# Notebook: nanobody changes against an ASCH domain-containing protein

The target is an ASCH domain-containing protein from Eubacteriales.

Target sequence: MKEGYKLEDTIILNGKVGWVNTGDDADSIIGIQNIQKVKRFSGEEIVVSNDGFAFSKEMESRCGWLDRYASIQMLTGDTPIDMDHIDETKIVSMEGITESEYYHRYSDYTGYLWTEEEFKCGGHDLLKILEGNMGKYIHIEIELYSRC

Starting binder, a nanobody numbered sequentially along the chain shown: QVQLQESGGGLVAAGGSLRLSCAASGNLLIFYIVGWYRQAPGKERELVASILPNGNTNYADSVKGRFTISRDNAKNTVYLAMASLKPEDTAVYYCAASRRRPVGGLVDHPELYEYWGQGTQVTVSS

Predicted complex (target, then binder):
């Protein structure tokens, strides 16, 4: 428990890193495929689509990502992660202030429009970390805190 | 940053087939929108086919059913398989890539694409 913070939620994800369709023909975002359940501290379960848990979208829209302190533990592997037989020395941890930015960009020359996204915990870009684990199985535990 | 190198162009008789390759170095194409453009003499570049990071593909109407875009992630290479070639398909073909996420799914604007290969000539004889 972080001093000066109150635990608001714990989100547990177990599945496979991959692209998740968000319904836009030109776009998918990185997320967790083949996920069985998103479990929360509140006892609520989030029913994800057959396409999976679109990480930044679901964390923002359903899990209250913004303006938190987060503690994140991750474990990856080439086969499904069995939480009954984990090697704790392989757990990757990070923590810090949560940040999310969504930018509309354009070319000064043509006016052509595109978007960029940042999704950070303690300065670590979680979207890039997930991309680095594309196709691997992953277990992620996220504790979200608010200041007391 | 990615560098793109096309290959597989050449001269082919009408009705024939070719497969173009776009090999990448410097980064992985699975993170990019990858497009094949072509430019015939006196014409503007046009998008022929594109493949998105999630594997979804798009084709120009003029090539649907004849061309197939695909990606081999192990080789970090995108292909354009061209069949039933016509003299009208004669052009320089360019591979292009971008990490940008276009607003409204507009993948055929050239400004989307940040990186371009040098091009490969395809000539289809009568």
């Amino acid at each position: 428990m972080k001093e000066g913070y109150k635990l608001e939620d714990t989100i547990i994800l177990n599945g496979k890193v991959g692209w998740v369709n968000t319904g836009d023909d030109a776009d998918s975002i990185i997320g967790i495929q083949n996920i069985q359940k998103v479990k929360r501290f509140s006892g609520e379960e989030i029913v994800v689509s057959n396409d999976g848990f679109a990480f930044s979208k679901e964390m923002e829209s359903r899990c209250g990502w913004l303006d938190r302190y987060a503690s994140i533990q991750m474990l990856t592997g080439d086969t499904p992660i069995d939480m009954d037989h984990i090697d704790e020395t392989k757990i990757v941890s990070m923590e810090g202030i949560t940040e999310s930015e969504y930018y509309h960009r354009y070319s000064d020359y043509t006016g052509y429009l595109w978007t960029e996204e940042e999704f950070k915990c303690g300065g670590h870009d979680l979207l890039k970390i997930l991309e680095g684990n594309m196709g691997k199985y992953i277990h992620i535990e996220i504790e979200l805190y608010s200041r007391c | 940053q990615v560098q793109l190198q096309e290959s597989g162009g050449g001269l082919v008789a009408a009705g024939g087939s070719l497969r173009l390759s776009c090999a990448a170095s410097g980064n992985l194409l699975i993170f990019y929108i990858v497009g094949w453009y072509r430019q015939a003499p006196g014409k503007e570049r046009e998008l022929v086919a594109s493949i998105l990071p999630n594997g979804n593909t798009n084709y120009a109407d003029s090539v649907k059913g004849r061309f197939t875009i695909s990606r081999d992630n192990a080789k970090n290479t995108v292909y354009l398989a061209m069949a039933s070639l016509k003299p009208e398909d004669t052009a320089v073909y360019y591979c292009a890539a971008s990490r940008r996420r276009p607003v409204g799914g507009l993948v055929d604007h050239p400004e989307l694409y940040e990186y371009w290969g040098q091009g490969t000539q395809v000539t289809v004889s009568s």

All structures and binding effects described here were computed, and none was measured.

## Mutant 1

Three changes came together, one in each binding loop: valine in place of Ile30 (CDR1), phenylalanine in place of Pro53 (CDR2) and tyrosine in place of Val103 (CDR3). The starting model placed the binder too uncertainly to say what the old residues touched.

Next to the running best, the triple mutant was predicted to bind the target worse. Its own placement was just as uncertain, so no contact explains the drop. The starting design remained the running best.

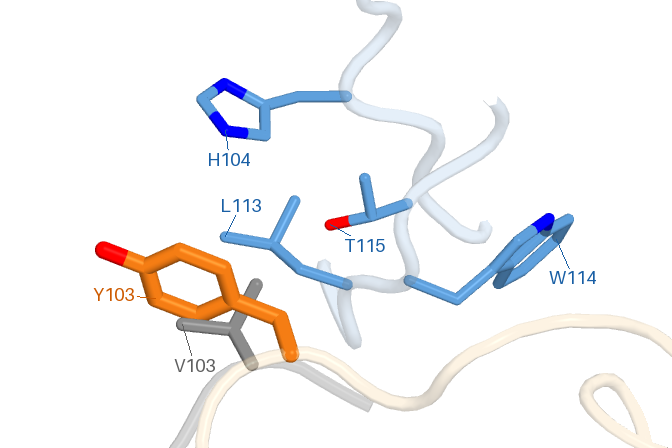
Close-up of tyrosine in place of Val103, near target residues His104, Leu113, Trp114 and Thr115, with the old side chain gray, the new one orange and the target's residues blue. The close-ups each come from a single predicted structure, whose polar contacts are dashed; some don't hold up in repeat predictions, and the text doesn't count them.

## Mutant 2

Asparagine in place of Tyr32 (CDR1) was paired with phenylalanine in place of Leu52 (CDR2). The old contacts were still unknown.

Given these two changes, the model expected binding that was much improved. A usable pose now appeared: Asn32 lay against the target's Trp19, and Phe52 against its Ala26. Phe52 probably offered a broad nonpolar surface to Ala26, though the pair cannot be separated. Both changes were carried forward.

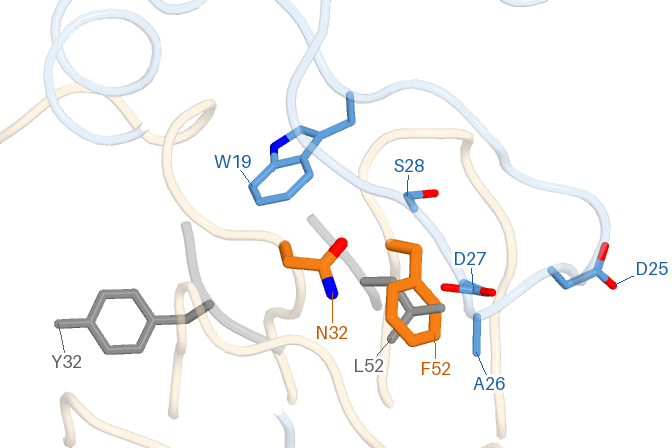
Close-up of phenylalanine in place of Leu52 and asparagine in place of Tyr32, near target residues Trp19, Asp25, Ala26, Asp27 and Ser28.

## Mutant 3

The changes were lysine in place of Asn56 (CDR2) and isoleucine in place of Pro102 (CDR3). Asn56 had only grazed the target's Asp25, and Pro102 had made light contact with its Leu113 and Trp114.

After both changes, the predicted affinity for the target was about the same. Lys56 formed a salt bridge with Asp25, as opposite charges allow, while Ile102 still made only light contacts, now reaching Ala26 and Asp27 too. The binder's Leu112 gained packing on the target's Leu113 as Val103 lost it. Such exchanges may have cancelled out. The running best stayed as it was.

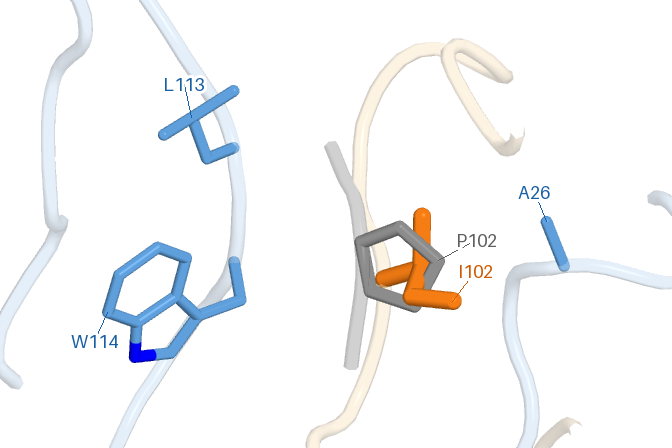
Close-up of isoleucine in place of Pro102, near target residues Ala26, Leu113 and Trp114.

## Mutant 4

Arginine in place of Asn32 (CDR1) came with glycine in place of Arg100 (CDR3). Asn32 had rested on the target's Trp19. Arg100 had covered Trp114 and formed a salt bridge with Glu116.

The double mutant, modelled in complex with the target, was seemingly a weaker binder. Arg32 kept Trp19 and added a hydrogen bond to the backbone of Ser28, but Gly100 only brushed Trp114. Glycine has no side chain to replace the lost charge pairing, a likely part of the cost. Neither change was kept.

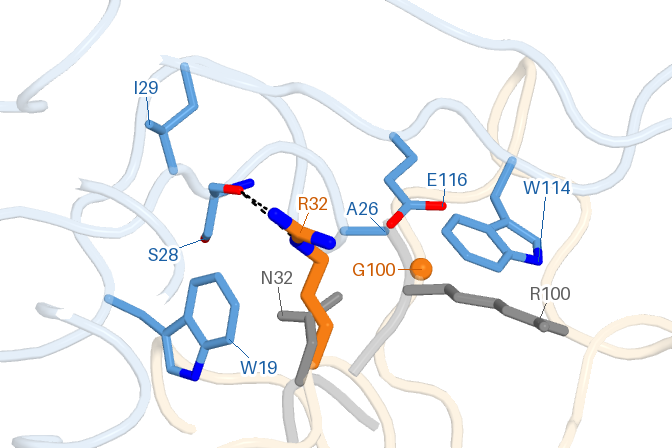
Close-up of arginine in place of Asn32 and glycine in place of Arg100, near target residues Trp19, Ala26, Ser28, Ile29, Trp114 and Glu116.

## Mutant 5

Glutamine in place of Phe31 (CDR1) was combined with leucine in place of Asn56 (CDR2). Both old residues sat at the margin, Phe31 grazing the target's Trp19 and Asn56 its Asp25.

Carrying these changes, the binder was predicted to attach to the target far less firmly. The model no longer gave a trustworthy placement, and the slight earlier contacts do not explain so large a loss. The running best was unchanged.

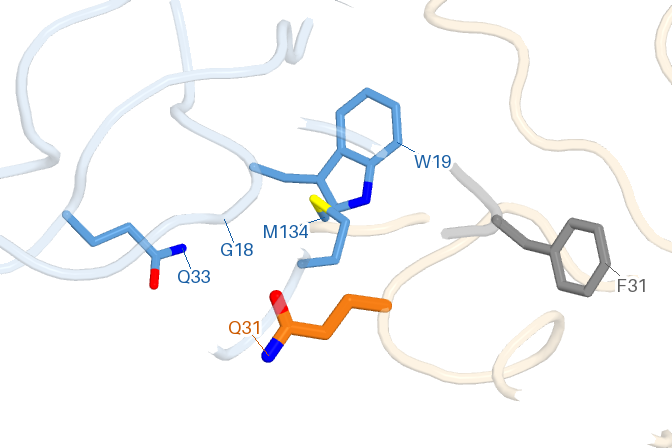
Close-up of glutamine in place of Phe31, laid onto the earlier design's pose, near target residues Gly18, Trp19, Gln33 and Met134.

## Mutant 6

Tyrosine replaced Pro53 (CDR2) and valine replaced Arg101 (CDR3). Pro53 had packed against the target's Trp19. Arg101 had been busy, with salt bridges to Asp27 and Glu117, a hydrogen bond to the backbone of Ser28, packing on Ile29 and a backbone-to-backbone hydrogen bond with Thr115.

Next to the running best, this mutant was predicted to bind the target better. Tyr53 kept Trp19, added Ser28 and hydrogen-bonded to the backbone of Asn21. Val101 packed on Trp19, and the binder's Asn32 gained a hydrogen bond to Ser28. A compact, uncharged valine may suit nonpolar Trp19, but the contacts do not show why losing Arg101's salt bridges cost so little. Both changes were carried forward.

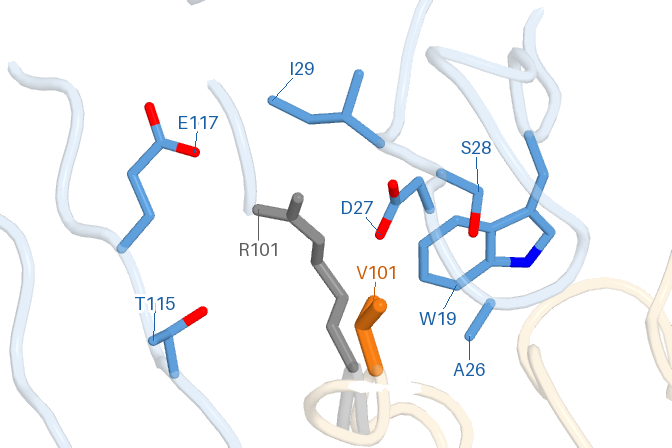
Close-up of valine in place of Arg101, near target residues Trp19, Ala26, Asp27, Ser28, Ile29, Thr115 and Glu117.

## Mutant 7

The changes were isoleucine in place of Leu28 (CDR1), proline in place of Tyr53 (CDR2), which restored the original residue, and phenylalanine in place of His109 (CDR3). Leu28 had no steady target contact. Tyr53 had the contacts just described, and His109 had packed on the target's Thr110 and Leu113.

Given the three changes, the model expected improved binding. Phe109 spread over Ser107, Tyr112, Leu113 and Trp114, a largely aromatic and nonpolar patch that probably suits its ring. Pro53 kept Trp19, and Ile28 still touched nothing steadily. Val101 gained packing on Ile29 and a backbone-to-backbone hydrogen bond with Thr115. The gain belongs to the set, and all three changes were kept.

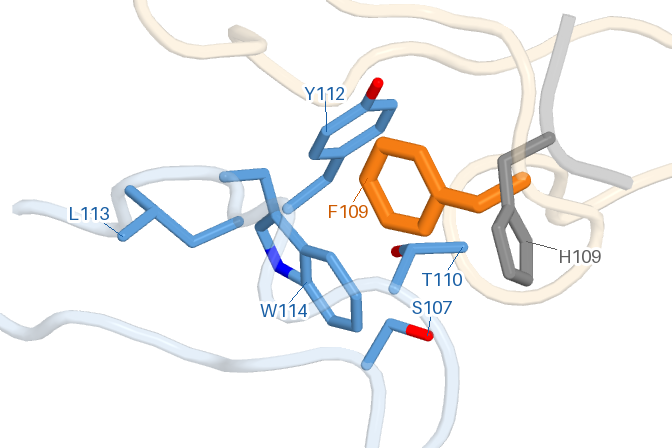
Close-up of phenylalanine in place of His109, near target residues Ser107, Thr110, Tyr112, Leu113 and Trp114.

## Mutant 8

Two neighbors in CDR3 changed: glutamine in place of Arg99 and leucine in place of Arg100. Arg99 had formed a salt bridge with the target's Glu131, and Arg100 had packed on its Trp114.

After these changes, the predicted affinity for the target was far lower, and no reliable pose remained. Glutamine is uncharged and cannot form a salt bridge with Glu131, which may account for part of the loss. The running best stood.

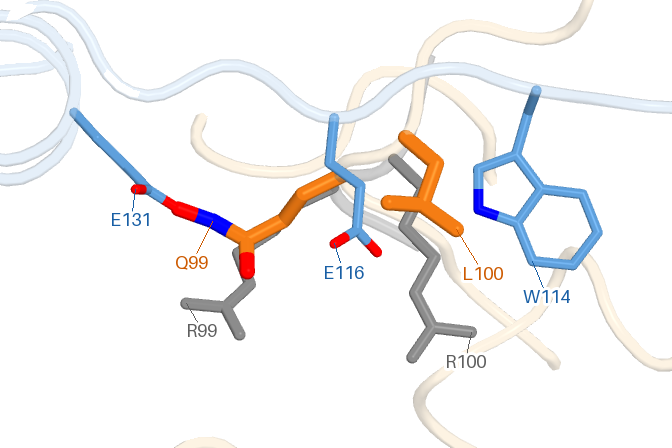
Close-up of leucine in place of Arg100 and glutamine in place of Arg99, near target residues Trp114, Glu116 and Glu131.

## Mutant 9

Isoleucine was placed at two CDR3 positions, in place of Leu106 and in place of Phe109. Leu106 had packed on the target's Tyr112, and Phe109 on Ser107, Tyr112, Leu113 and Trp114.

The double mutant, modelled in complex with the target, was seemingly a weaker binder. Ile106 held no steady contact, and Ile109 reached only Thr110 and Leu113. The binder's Val103 picked up Tyr112 and Trp114, while Glu111 lost Ser107 and Trp114. Isoleucine lacks phenylalanine's flat ring, a plausible reason for the smaller footprint. Neither change was kept.

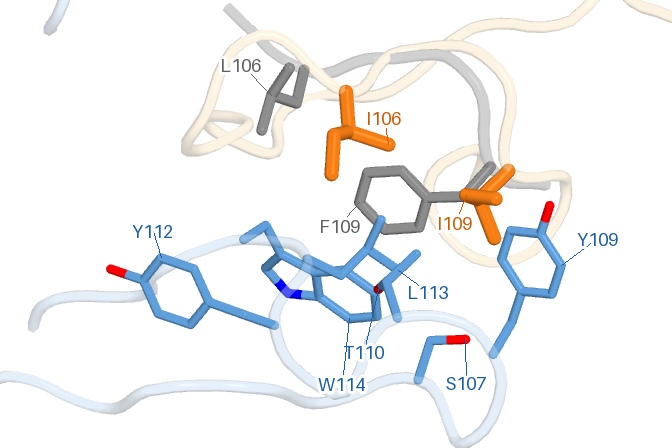
Close-up of isoleucine in place of Phe109 and of Leu106, near target residues Ser107, Tyr109, Thr110, Tyr112, Leu113 and Trp114.

## Mutant 10

Glutamine in place of Ile30 (CDR1) was joined by tyrosine in place of Val103 (CDR3). Ile30 had packed on the target's Met134. Val103 had packed on Leu113 and shared a backbone-to-backbone hydrogen bond with it.

Carrying both changes, the binder was predicted to attach to the target less firmly. Tyr103 preserved Val103's contacts, but Gln30 merely skimmed Trp19 and Met134, and the binder's Leu29 lost Met134 as well. Polar glutamine probably suits nonpolar Met134 less than isoleucine does. The running best was retained.

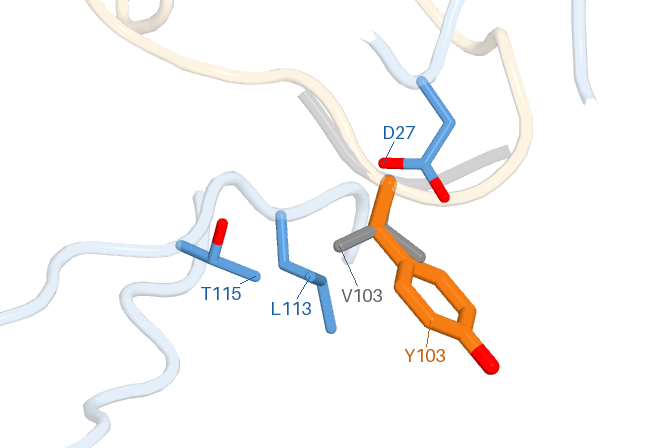
Close-up of tyrosine in place of Val103, near target residues Asp27, Leu113 and Thr115.

## Mutant 11

Phenylalanine in place of Arg100 and asparagine in place of Gly104 both fell in CDR3. Arg100 had packed on the target's Trp114, and Gly104's backbone had hydrogen-bonded to Asp27.

Next to the running best, this mutant was predicted to bind the target far worse. Phe100 covered Trp114 and Glu116, yet Asn104 held no steady contact. The binder's Phe109 also lost Leu113, and Glu111 lost Ser107. Asparagine's added side chain may have disturbed the spot where glycine sat, though the two changes were not separated. Neither went forward.

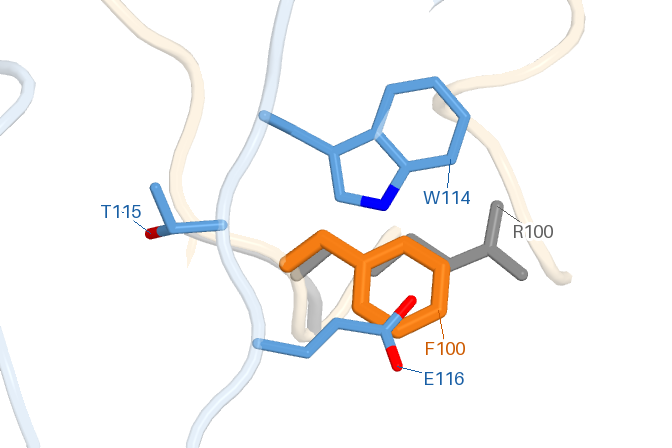
Close-up of phenylalanine in place of Arg100, near target residues Trp114, Thr115 and Glu116.

## Mutant 12

The changes were leucine in place of Ile30 (CDR1), leucine in place of Phe109 (CDR3) and aspartate in place of Leu112 (CDR3). Ile30 had packed on the target's Met134, Phe109 on its Ser107, Tyr112, Leu113 and Trp114, and Leu112 on Trp114.

Given these changes, the model expected severely diminished binding, with no dependable placement. Aspartate's negative charge is a poor match for the nonpolar face of Trp114, a possible contributor among three. The running best was unchanged.

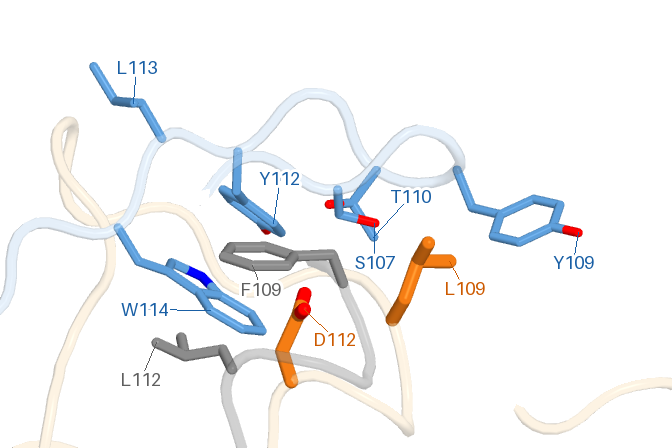
Close-up of leucine in place of Phe109 and aspartate in place of Leu112, near target residues Ser107, Tyr109, Thr110, Tyr112, Leu113 and Trp114.

## Mutant 13

Tyrosine went in place of both Leu29 and Phe31 (CDR1), and isoleucine in place of Phe109 (CDR3). Leu29 had packed on the target's Met134, with a backbone hydrogen bond to Trp19. Phe31 had grazed Trp19, and Phe109 had covered its four-residue patch.

After the three changes, the predicted affinity for the target was far lower. Tyr29 actually gained contacts, touching Gly18, Trp19, Met134 and Gly135 and hydrogen-bonding to Gln33. Tyr31 still only grazed Trp19, and Ile109 kept just Leu113. The binder's Asn27 lost its hydrogen bond to the backbone of Met134, and Glu111 lost Ser107. The smaller, ring-free Ile109 may have contributed. None of the changes was kept.

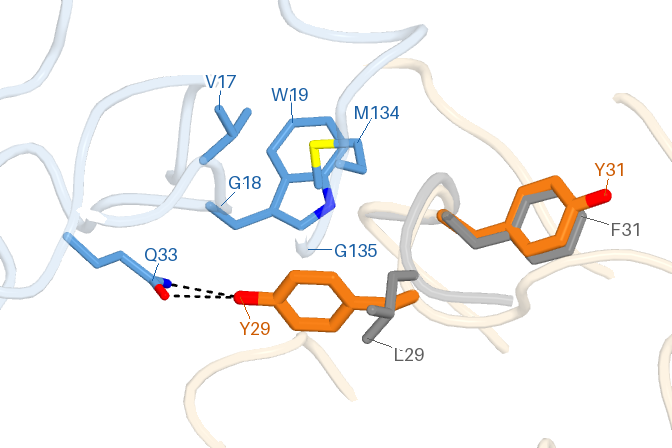
Close-up of tyrosine in place of Leu29 and of Phe31, near target residues Val17, Gly18, Trp19, Gln33, Met134 and Gly135.

## Mutant 14

Histidine in place of Asn27 and glycine in place of Phe31 both altered CDR1. Asn27's side chain had hydrogen-bonded to the backbone of the target's Met134, and Phe31 had lightly touched Trp19.

The double mutant, modelled in complex with the target, was seemingly a much weaker binder, and its pose could not be trusted. Histidine differs from asparagine in size and shape, so it may not have replaced that hydrogen bond. The running best stayed.

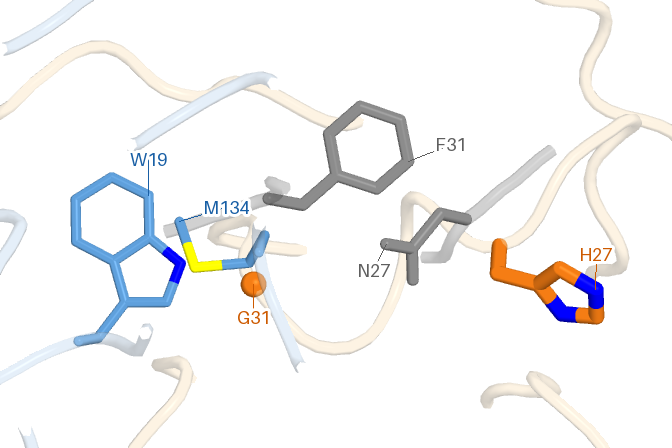
Close-up of histidine in place of Asn27 and glycine in place of Phe31, laid onto the earlier design's pose, near target residues Trp19 and Met134.

## Mutant 15

Arginine in place of Pro53 (CDR2) came with serine in place of Asp108 (CDR3). Pro53 had packed on the target's Trp19, while Asp108 had only brushed Thr110 and Tyr112.

Carrying these changes, the binder was predicted to attach to the target far less firmly, again without a reliable pose. Arginine put bulk and positive charge where a compact nonpolar residue had been, which may have hurt. Neither change was kept.

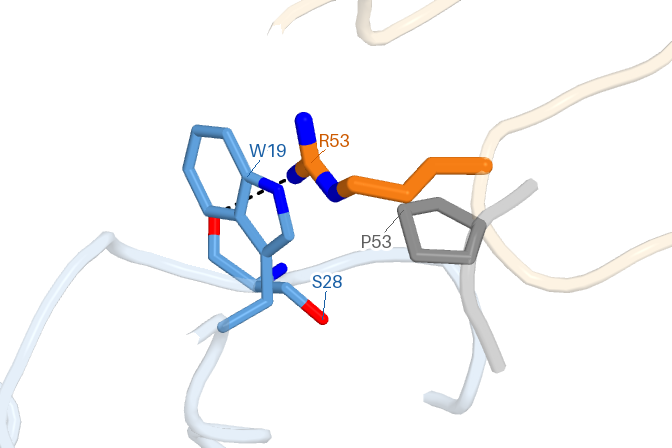
Close-up of arginine in place of Pro53, near target residues Trp19 and Ser28.

## Mutant 16

The changes were tyrosine in place of Asn56 (CDR2), histidine in place of Arg99 (CDR3) and lysine in place of Phe109 (CDR3). Asn56 had grazed the target's Asp25, Arg99 had held its salt bridge with Glu131, and Phe109 had covered Ser107, Tyr112, Leu113 and Trp114.

Next to the running best, this mutant was predicted to bind the target far worse. Tyr56 gained packing on Asp25 and Ala26, but His99 scarcely met Trp19 and Glu131, and Lys109 reached only Thr110 and Leu113. Lysine brings charge and no ring to a mostly nonpolar patch, a likely handicap. The running best was retained.

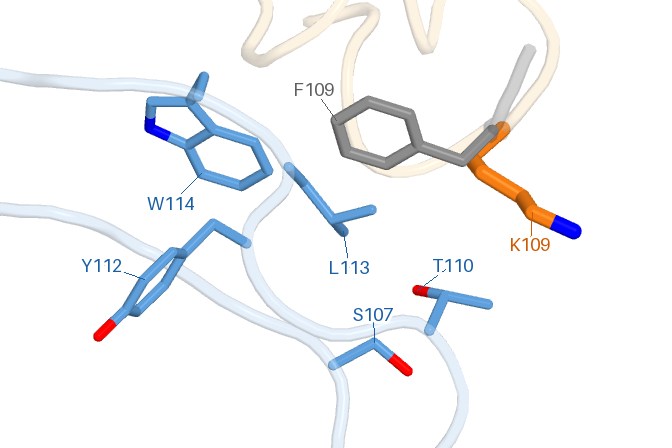
Close-up of lysine in place of Phe109, near target residues Ser107, Thr110, Tyr112, Leu113 and Trp114.

## Mutant 17

Tryptophan in place of Asn32 (CDR1) was paired with aspartate in place of Val101 (CDR3). Asn32 had packed on the target's Trp19 and hydrogen-bonded to the backbone of Ser28. Val101 had packed on Ile29 and shared a backbone-to-backbone hydrogen bond with Thr115.

Given both changes, the model expected binding that was greatly diminished, and the pose was lost. Aspartate's charge probably sits badly beside nonpolar Ile29. Neither change was kept.

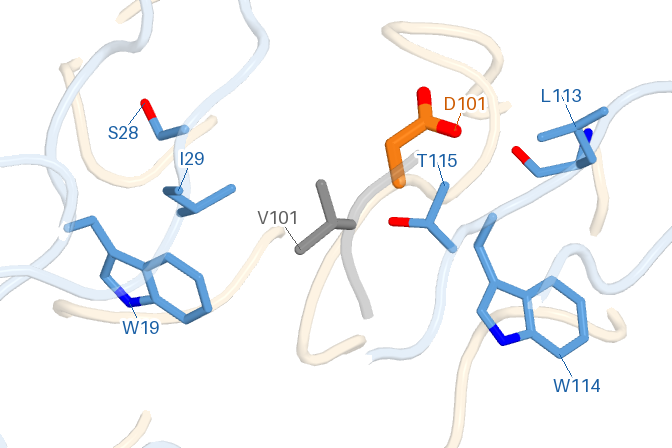
Close-up of aspartate in place of Val101, laid onto the earlier design's pose, near target residues Trp19, Ser28, Ile29, Leu113, Trp114 and Thr115.

## The overall best

Mutant 7 finished as the best design, predicted to bind far better than the start, with moderate confidence in its interface. It differs from the start by isoleucine in place of Leu28, asparagine in place of Tyr32, phenylalanine in place of Leu52, valine in place of Arg101 and phenylalanine in place of His109.

Final binder sequence: QVQLQESGGGLVAAGGSLRLSCAASGNILIFNIVGWYRQAPGKERELVASIFPNGNTNYADSVKGRFTISRDNAKNTVYLAMASLKPEDTAVYYCAASRRVPVGGLVDFPELYEYWGQGTQVTVSS

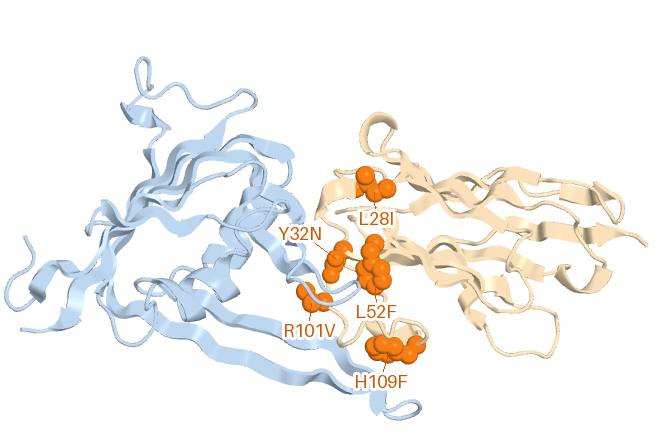
The whole final complex, with the target pale blue, the binder pale orange and the side chains that differ from the start shown as orange spheres.

## What this target wants from a binder

The predictions favor a CDR3 that does most of the work. At 109 they favor phenylalanine over the target's Ser107, Tyr112, Leu113 and Trp114; isoleucine, leucine and lysine all appeared in weaker mutants. Arginine is favored at 99, facing Glu131, and at 100, against Trp114. Every mutant that replaced either one fell, though always alongside other changes. Small, nonpolar valine is favored at 101, nonpolar leucine at 106 and 112, and glycine at 104, where the backbone meets Asp27.

In CDR1, the predictions favor asparagine at 27 and 32, and nonpolar residues at 29 and 30 beside Met134. In CDR2, they favor phenylalanine at 52 against Ala26 and compact proline at 53 against Trp19, although tyrosine at 53 was also tolerated in a mutant that gained. Position 56 looks more open: lysine there came with no overall change, despite its new salt bridge with Asp25.

The changes to avoid are negative charge at 101 or 112, loss of positive charge at 99 or 100, and loss of the aromatic ring at 109. Because every mutant combined changes, these are leanings rather than isolated effects. New contacts alone were also a poor guide, since several mutants gained some and were still predicted to bind far worse.